Design review: a minibinder against a HigA family antidote protein

The target is a HigA family addiction module antidote protein from Bacteroidota, possibly a single domain of it: MERKMKFSHPGKILKMEIIDGRGLSISKASELLGITRASLSNIVNSKSSITPNMALRIETVFGGTADFWVRLQASYDLESAKQDFYKNPPKIRYFEYS

The starting binder has 93 residues: MSAERKRKIRSARDFIDFAQDILEKQILRGKNSKKMARAAARAIRVLLDKAFEDLGEEVPDDAMDPSPDPEDPGFVDDIKEAIRQAREALRAA

Predicted structure:
């Protein structure tokens, strides 16, 4: 497996290290988290964000801190946005307020 | 230095600082399951790899495994060394 990793959606880390690492199916993990299978599937397949509420559920059920997931999601989102933003930057500038 | 280069250096610094924060909060402080410690270590590796990419540097050949074993006595020291390597690359940039 390639050593260098692309910037992964935090849902992939949740799937690999928490869900699969504990031998859980998506169905069982969604039951433990109190959400639908479809909702969890969207998160682990990078179609939906880990919201702050979801981060708290992960903390409650699996441990760690919600802060970890919230910040990791924000970092992923910003990095993704930078790719589009710097490819086609809007015509805007710093506002100086004297 | 160009505006783009300045942005890349700031971005790399931010990724490294975040990796350090994860080490401190998720691995060093408080009790975490082995599975959570592995998730934290993987996140750290992702952030550091991105920092090297932003700096235009290759990831060192002896870089931390993406999924190190939390029960390995060197688990924390390997993460610290990976962060140190990234900071050295940042300092040289």
């Amino acid at each position: 497996m390639e050593r260098k990793m692309k910037f992964s959606h935090p849902g992939k880390i949740l799937k690999m290290e928490i869900i699969d690492g504990r031998g859980l199916s998506i169905s069982k993990a969604s039951e433990l988290l109190g959400i639908t299978r479809a909702s969890l599937s969207n998160i682990v397949n990078s179609k939906s964000s880990i919201t702050p509420n979801m981060a708290l559920r992960i903390e409650t059920v699996f441990g760690g801190t919600a802060d970890f997931w919230v910040r990791l999601q924000a970092s992923y989102d910003l990095e993704s946005a930078k790719q589009d933003f710097y490819k086609n930057p809007p015509k805007i500038r710093y506002f100086e307020y004297s | 230095m160009s505006a783009e280069r300045k942005r890349k250096i700031r971005s790399a610094r931010d990724f490294i600082d975040f990796a350090q924060d994860i080490l401190e909060k998720q691995i060093l402080r408080g009790k975490n399951s082995k599975k959570m410690a592995r998730a934290a270590a993987r996140a750290i590796r992702v952030l550091l790899d991105k920092a090297f990419e932003d700096l235009g540097e290759e990831v060192p050949d002896d870089a931390m495994d993406p999924s190190p074993d939390p029960e390995d006595p060197g688990f924390v020291d390997d993460i610290k060394e990976a962060i140190r390597q990234a900071r050295e690359a940042l300092r040289a940039a």

The site combines hydrophobic target residues, including Phe7, Ile13, Phe68 and Leu72, with polar ones such as Glu17, Thr65, Arg71 and Glu79. The binder meets it mainly through helices 1 and 2. All structures and outcomes here are computed predictions, with no affinity measurements behind them. Each candidate is compared with the parent, the best design so far, and edits always refer to binder positions.

The edit p.Val46Met, in helix 2, is expected to enhance affinity and is carried forward. Valine touches only target Phe7, whereas methionine also reaches Ser8 and Ile13, probably filling space the shorter side chain leaves open. Binder Arg45 also gains a hydrogen bond to the backbone of target Arg3, and binder Glu53 a salt bridge with target Lys4.

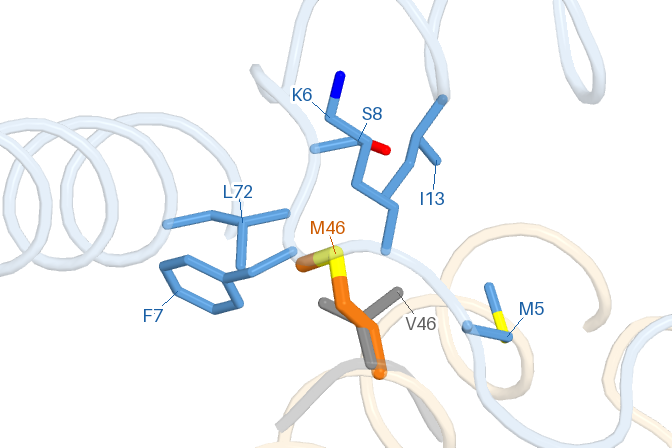
The p.Val46Met edit, with the old side chain gray, the new one orange, and target residues including Phe7, Ser8 and Ile13 blue. Here and below, any dashes link polar atoms that lie close in one sampled model; only those that persist from model to model count as bonds in the text.

In helix 3, p.Gln85Glu is predicted to be neutral, so the parent stays. Neither side chain has a lasting contact with the target, which probably explains why the added charge matters little.

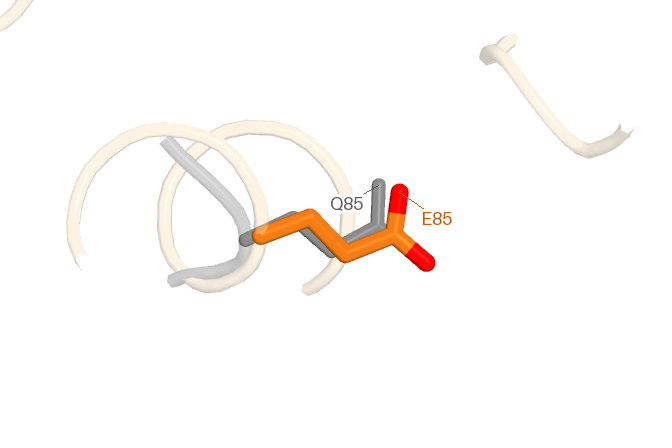
The p.Gln85Glu edit, with no target residue near enough to show.

The candidate with p.Ala39Met ranks lower. This helix 2 alanine rests against target Glu17, and methionine extends to Ile13, Ile18, Phe68 and Trp69 as well. However, binder Met36 loses target Gly64 and Phe68, suggesting that the added bulk displaces a neighbor.

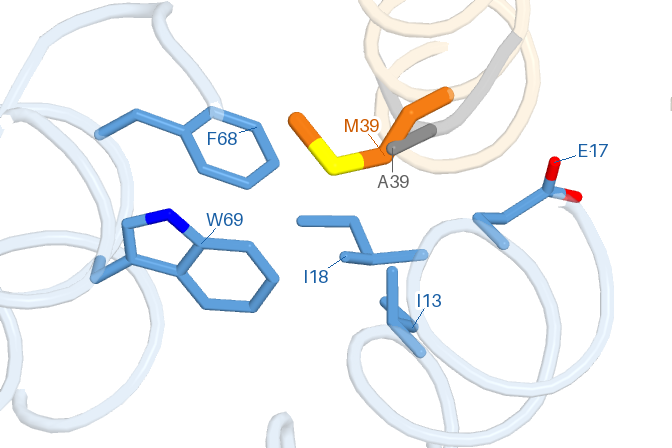
The p.Ala39Met edit among target Ile13, Glu17, Ile18, Phe68 and Trp69.

The loop edit p.Asp61Glu is predicted to be tolerated, without displacing the parent. Aspartate forms a salt bridge with target Arg3, while the longer glutamate finds no stable partner. That bridge appears to contribute little.

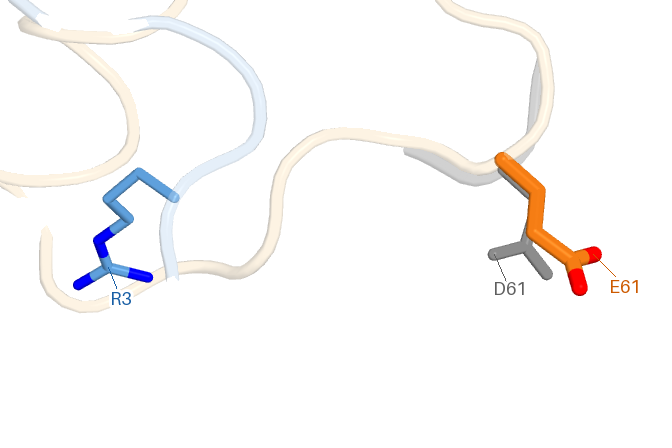
The p.Asp61Glu edit beside target Arg3.

With p.Lys25Ser, in helix 1, the ranking is essentially unchanged and the parent stays. Lysine puts a positive charge near target Arg71. Serine removes it but makes no persistent contact of its own, so any repulsion relieved seems minor.

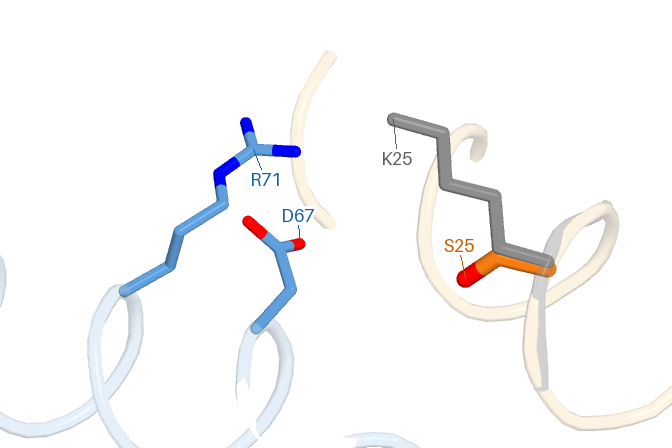
The p.Lys25Ser edit near target Asp67 and Arg71.

The edit p.Gln26Arg is predicted to weaken binding. This helix 1 glutamine hydrogen-bonds to both the backbone and side chain of target Thr65 and lies against Phe68. Arginine adds a salt bridge with target Asp67 but gives up the backbone bond, and binder Ser33 loses its bond to target Arg22. Those hydrogen bonds may be worth more than the new charge pair.

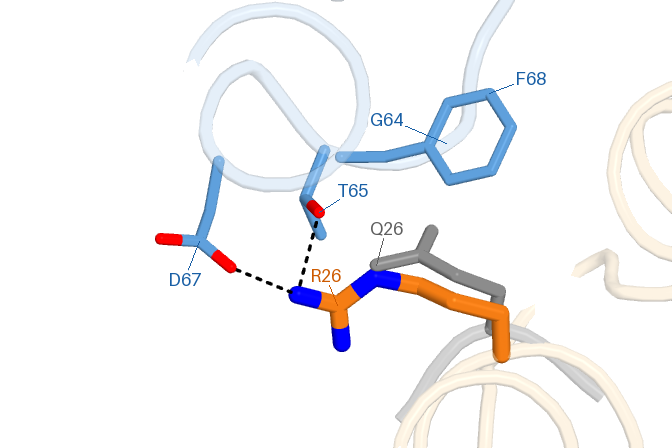
The p.Gln26Arg edit with target Thr65, Asp67 and Phe68.

For p.Asp49Phe, in helix 2, the predicted effect is negative. Aspartate contacts target Lys4 and hydrogen-bonds to the backbone of Met5. Phenylalanine leans on Met5 but cannot make that bond, and binder Arg45 loses its hold on the target Arg3 backbone. The target's N-terminal stretch seems to need polar anchoring.

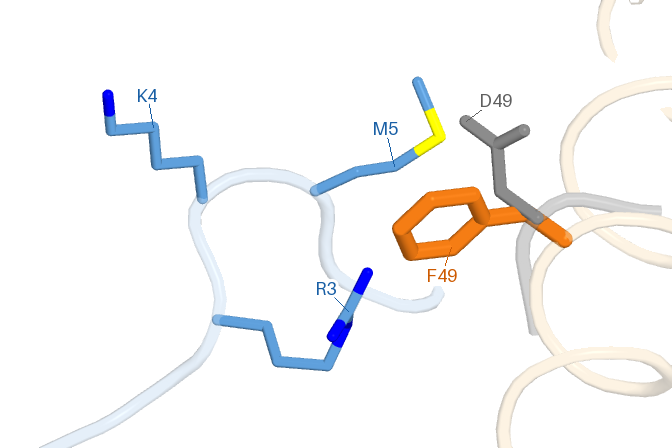
The p.Asp49Phe edit alongside target Arg3, Lys4 and Met5.

The helix 1 edit p.Asp21Val ranks level with the parent and is not kept. Aspartate pairs with target Arg71 but also sits near the negative Asp67, whereas valine only grazes Arg71. Losing an attraction and a repulsion together may roughly cancel out.

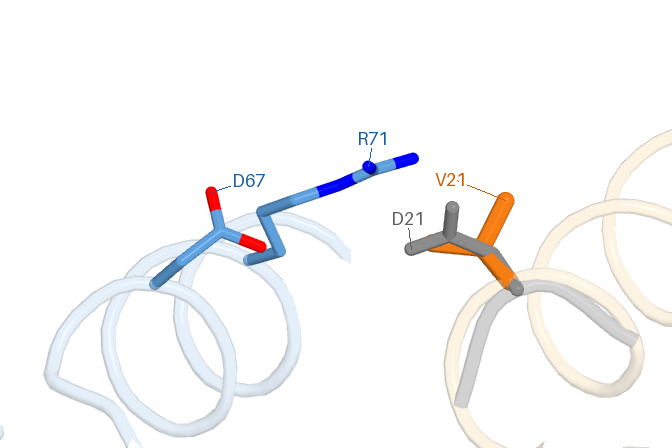
The p.Asp21Val edit near target Asp67 and Arg71.

The edit p.Phe18Trp is expected to reduce affinity sharply. Both rings lie against target Arg71, Leu72 and Ser75 from helix 1, so the local contacts do not explain the drop. Elsewhere, binder Arg7 loses target Tyr86 and binder Met46 loses target Ile13, hinting that the larger ring shifts how the binder sits.

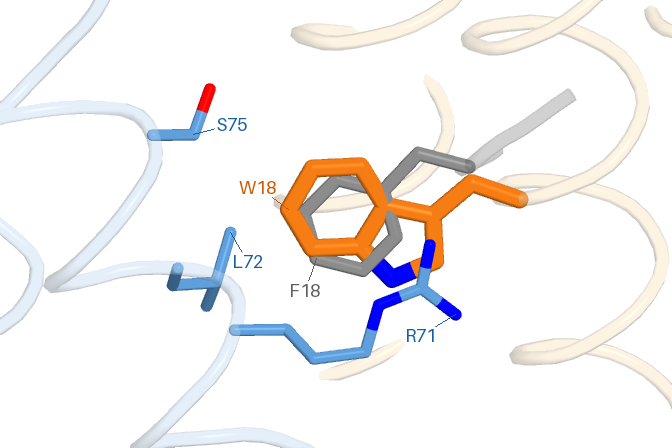
The p.Phe18Trp edit against target Arg71, Leu72 and Ser75.

In helix 2, p.Ala39Tyr is predicted to be severely damaging. Tyrosine keeps target Glu17 and adds Ile18, Phe68 and Trp69. As with methionine here, binder Met36 comes off target Phe68 and binder Ser33 loses its bond to target Arg22. The position apparently has little room for a large side chain.

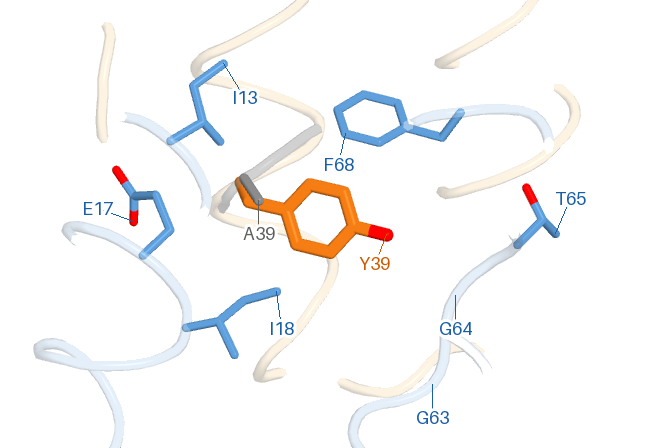
The p.Ala39Tyr edit with target residues including Glu17, Ile18 and Phe68.

The candidate carrying p.Met46Tyr ranks far lower. Of methionine's target partners, tyrosine retains Phe7 but loses Ser8 and Ile13, and binder Phe15 also parts from target Phe7. A rigid ring probably cannot fit the space that flexible methionine occupies.

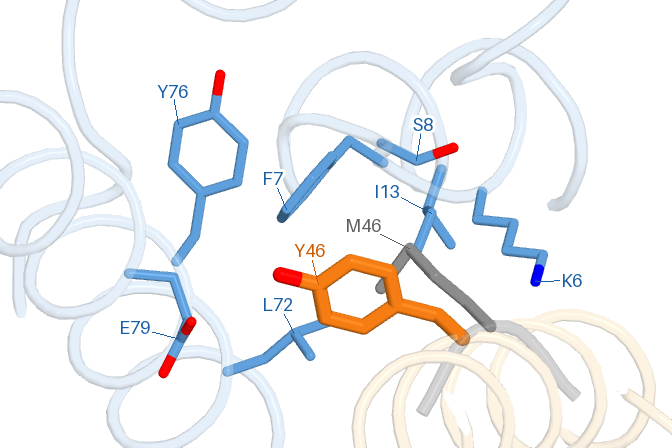
The p.Met46Tyr edit with target residues including Phe7, Ser8, Ile13 and Glu79.

The edit p.Phe18Met is predicted to be tolerated, though it is not adopted. Methionine covers the same target residues as phenylalanine: Arg71, Leu72 and Ser75. Taken with the tryptophan result, this suggests that moderate hydrophobic bulk matters more here than aromaticity.

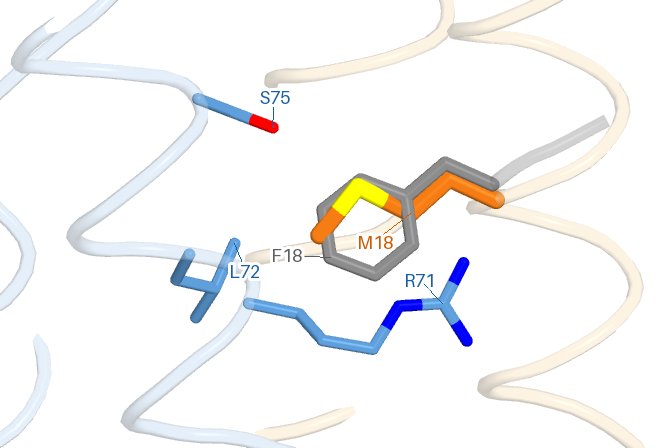
The p.Phe18Met edit against target Arg71, Leu72 and Ser75.

Binding is predicted to weaken with p.Asp49Tyr. Like phenylalanine, tyrosine touches target Met5 but loses aspartate's hydrogen bond to that backbone, despite having a hydroxyl. The salt bridge from binder Glu53 to target Lys4 also goes, again suggesting that a ring disrupts this polar network.

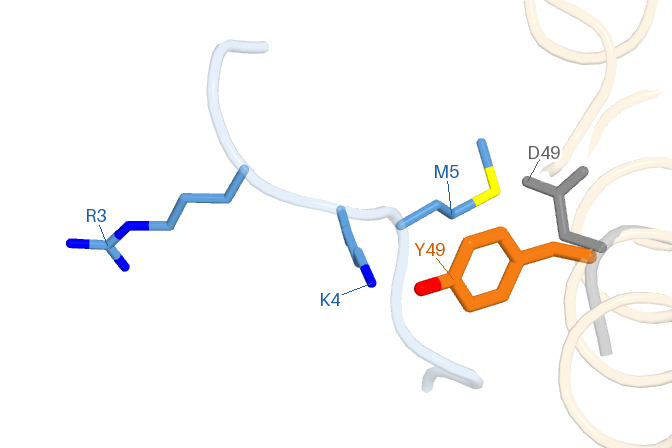
The p.Asp49Tyr edit alongside target Arg3, Lys4 and Met5.

The predicted effect of p.Met46Ser is negative. Serine still touches target Phe7 and forms a hydrogen bond to the Ser8 backbone, but no longer reaches Ile13. The new bond seems a poor exchange for methionine's hydrophobic packing.

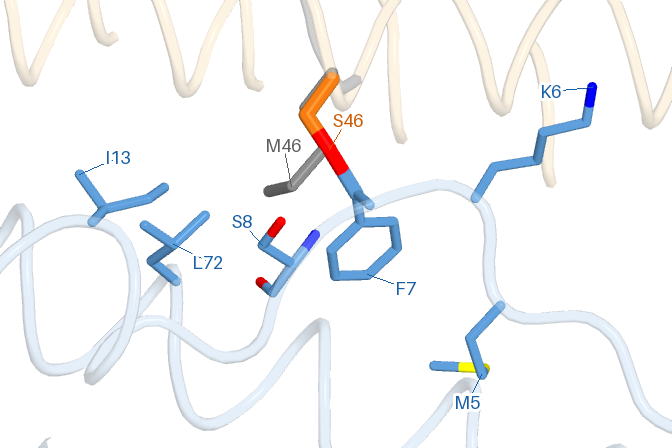
The p.Met46Ser edit with target residues including Phe7, Ser8 and Ile13.

The edit p.Gln26Glu is predicted to strengthen binding and joins Met46 in the parent. Glutamate preserves glutamine's shape, its hydrogen bonds to target Thr65 and its contact with Phe68, while binder Val59 gains contact with target Arg3. The unchanged local contacts leave the gain unexplained, although a charged acceptor may form stronger hydrogen bonds.

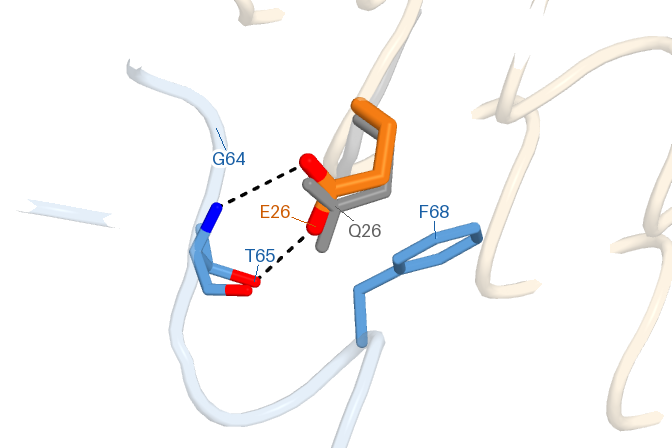
The p.Gln26Glu edit with target Gly64, Thr65 and Phe68.

Applied to this new parent, p.Met46Tyr is again expected to reduce affinity greatly. Tyrosine once more loses target Ser8 and Ile13, and binder Phe15 separates from target Phe7. Glu26 evidently does not offset the apparent misfit.

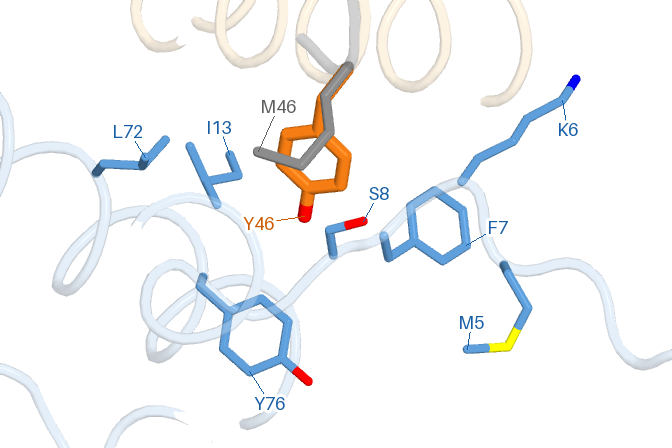
The p.Met46Tyr edit with target residues including Met5, Phe7, Ser8 and Ile13.

In helix 2, p.Asp54Arg is predicted to be damaging. Arginine turns a like-charge pairing with target Glu79 into a salt bridge, which alone looks favorable. However, binder Asp49 loses target Lys4 and Met5, and binder Arg45 also leaves Met5. These losses may outweigh the local gain.

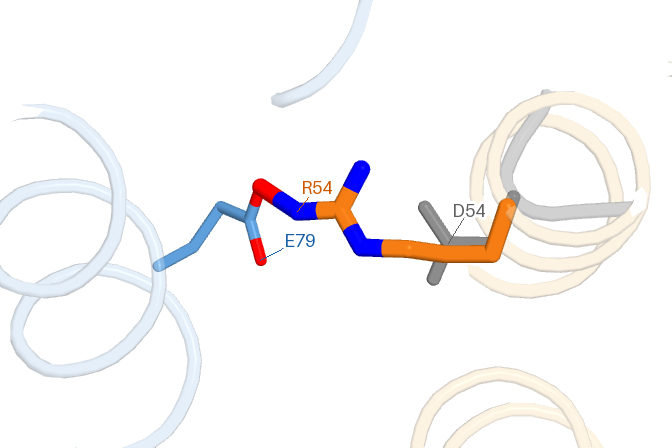
The p.Asp54Arg edit beside target Glu79.

The helix 2 edit p.Lys35His is predicted to be advantageous and is kept. Histidine, like lysine, hydrogen-bonds to the backbone of target Gly21 and rests on Gly21 and Arg22, while binder Ala39 loses contact with target Ile18. The contacts do not account for the improvement, though less positive charge beside target Arg22 could help.

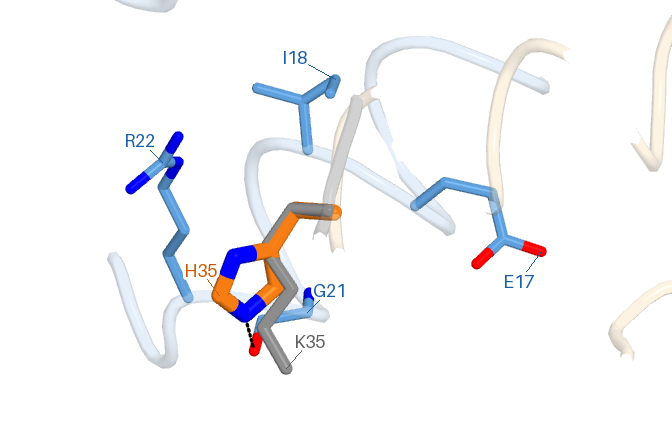
The p.Lys35His edit with target Glu17, Ile18, Gly21 and Arg22.

The best design overall, p.Gln26Glu + p.Lys35His + p.Val46Met, has a confidently predicted interface and ranks far higher than the start: MSAERKRKIRSARDFIDFAQDILEKEILRGKNSKHMARAAARAIRMLLDKAFEDLGEEVPDDAMDPSPDPEDPGFVDDIKEAIRQAREALRAA

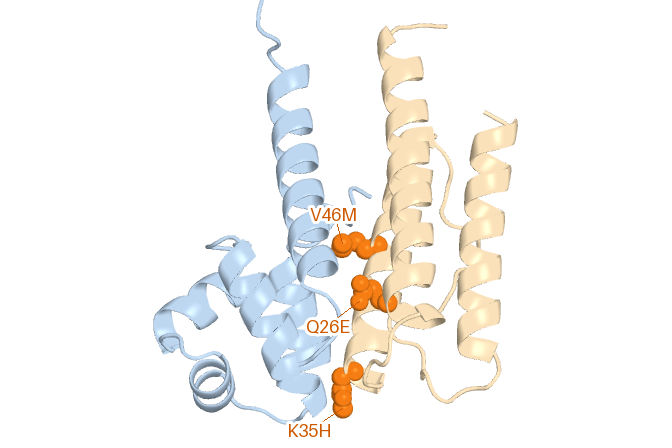
The final complex, with the target pale blue, the binder pale orange, and the side chains that differ from the start as orange spheres.

The predictions favor a binder with carefully sized hydrophobic side chains. Binder position 46 does best with long, flexible methionine, spanning target Phe7, Ser8 and Ile13. Position 18 accepts phenylalanine or methionine against target Arg71, Leu72 and Ser75. Position 39 is best left as alanine, with binder Met36 resting on target Phe68.

Around this packing, the favored polar residues engage the target's backbone: binder Glu26 at target Thr65, binder His35 at target Gly21, and binder Asp49, which bonds to target Met5 in earlier parents though not steadily in the final model. Binder positions 21, 25, 61 and 85 are indifferent to the edits tried. The predictions argue against tryptophan at 18, bulk at 39, tyrosine or serine at 46 and aromatic rings at 49. They also disfavor arginine at 26 or 54, where a new salt bridge comes with the loss of a hydrogen bond to the target's backbone.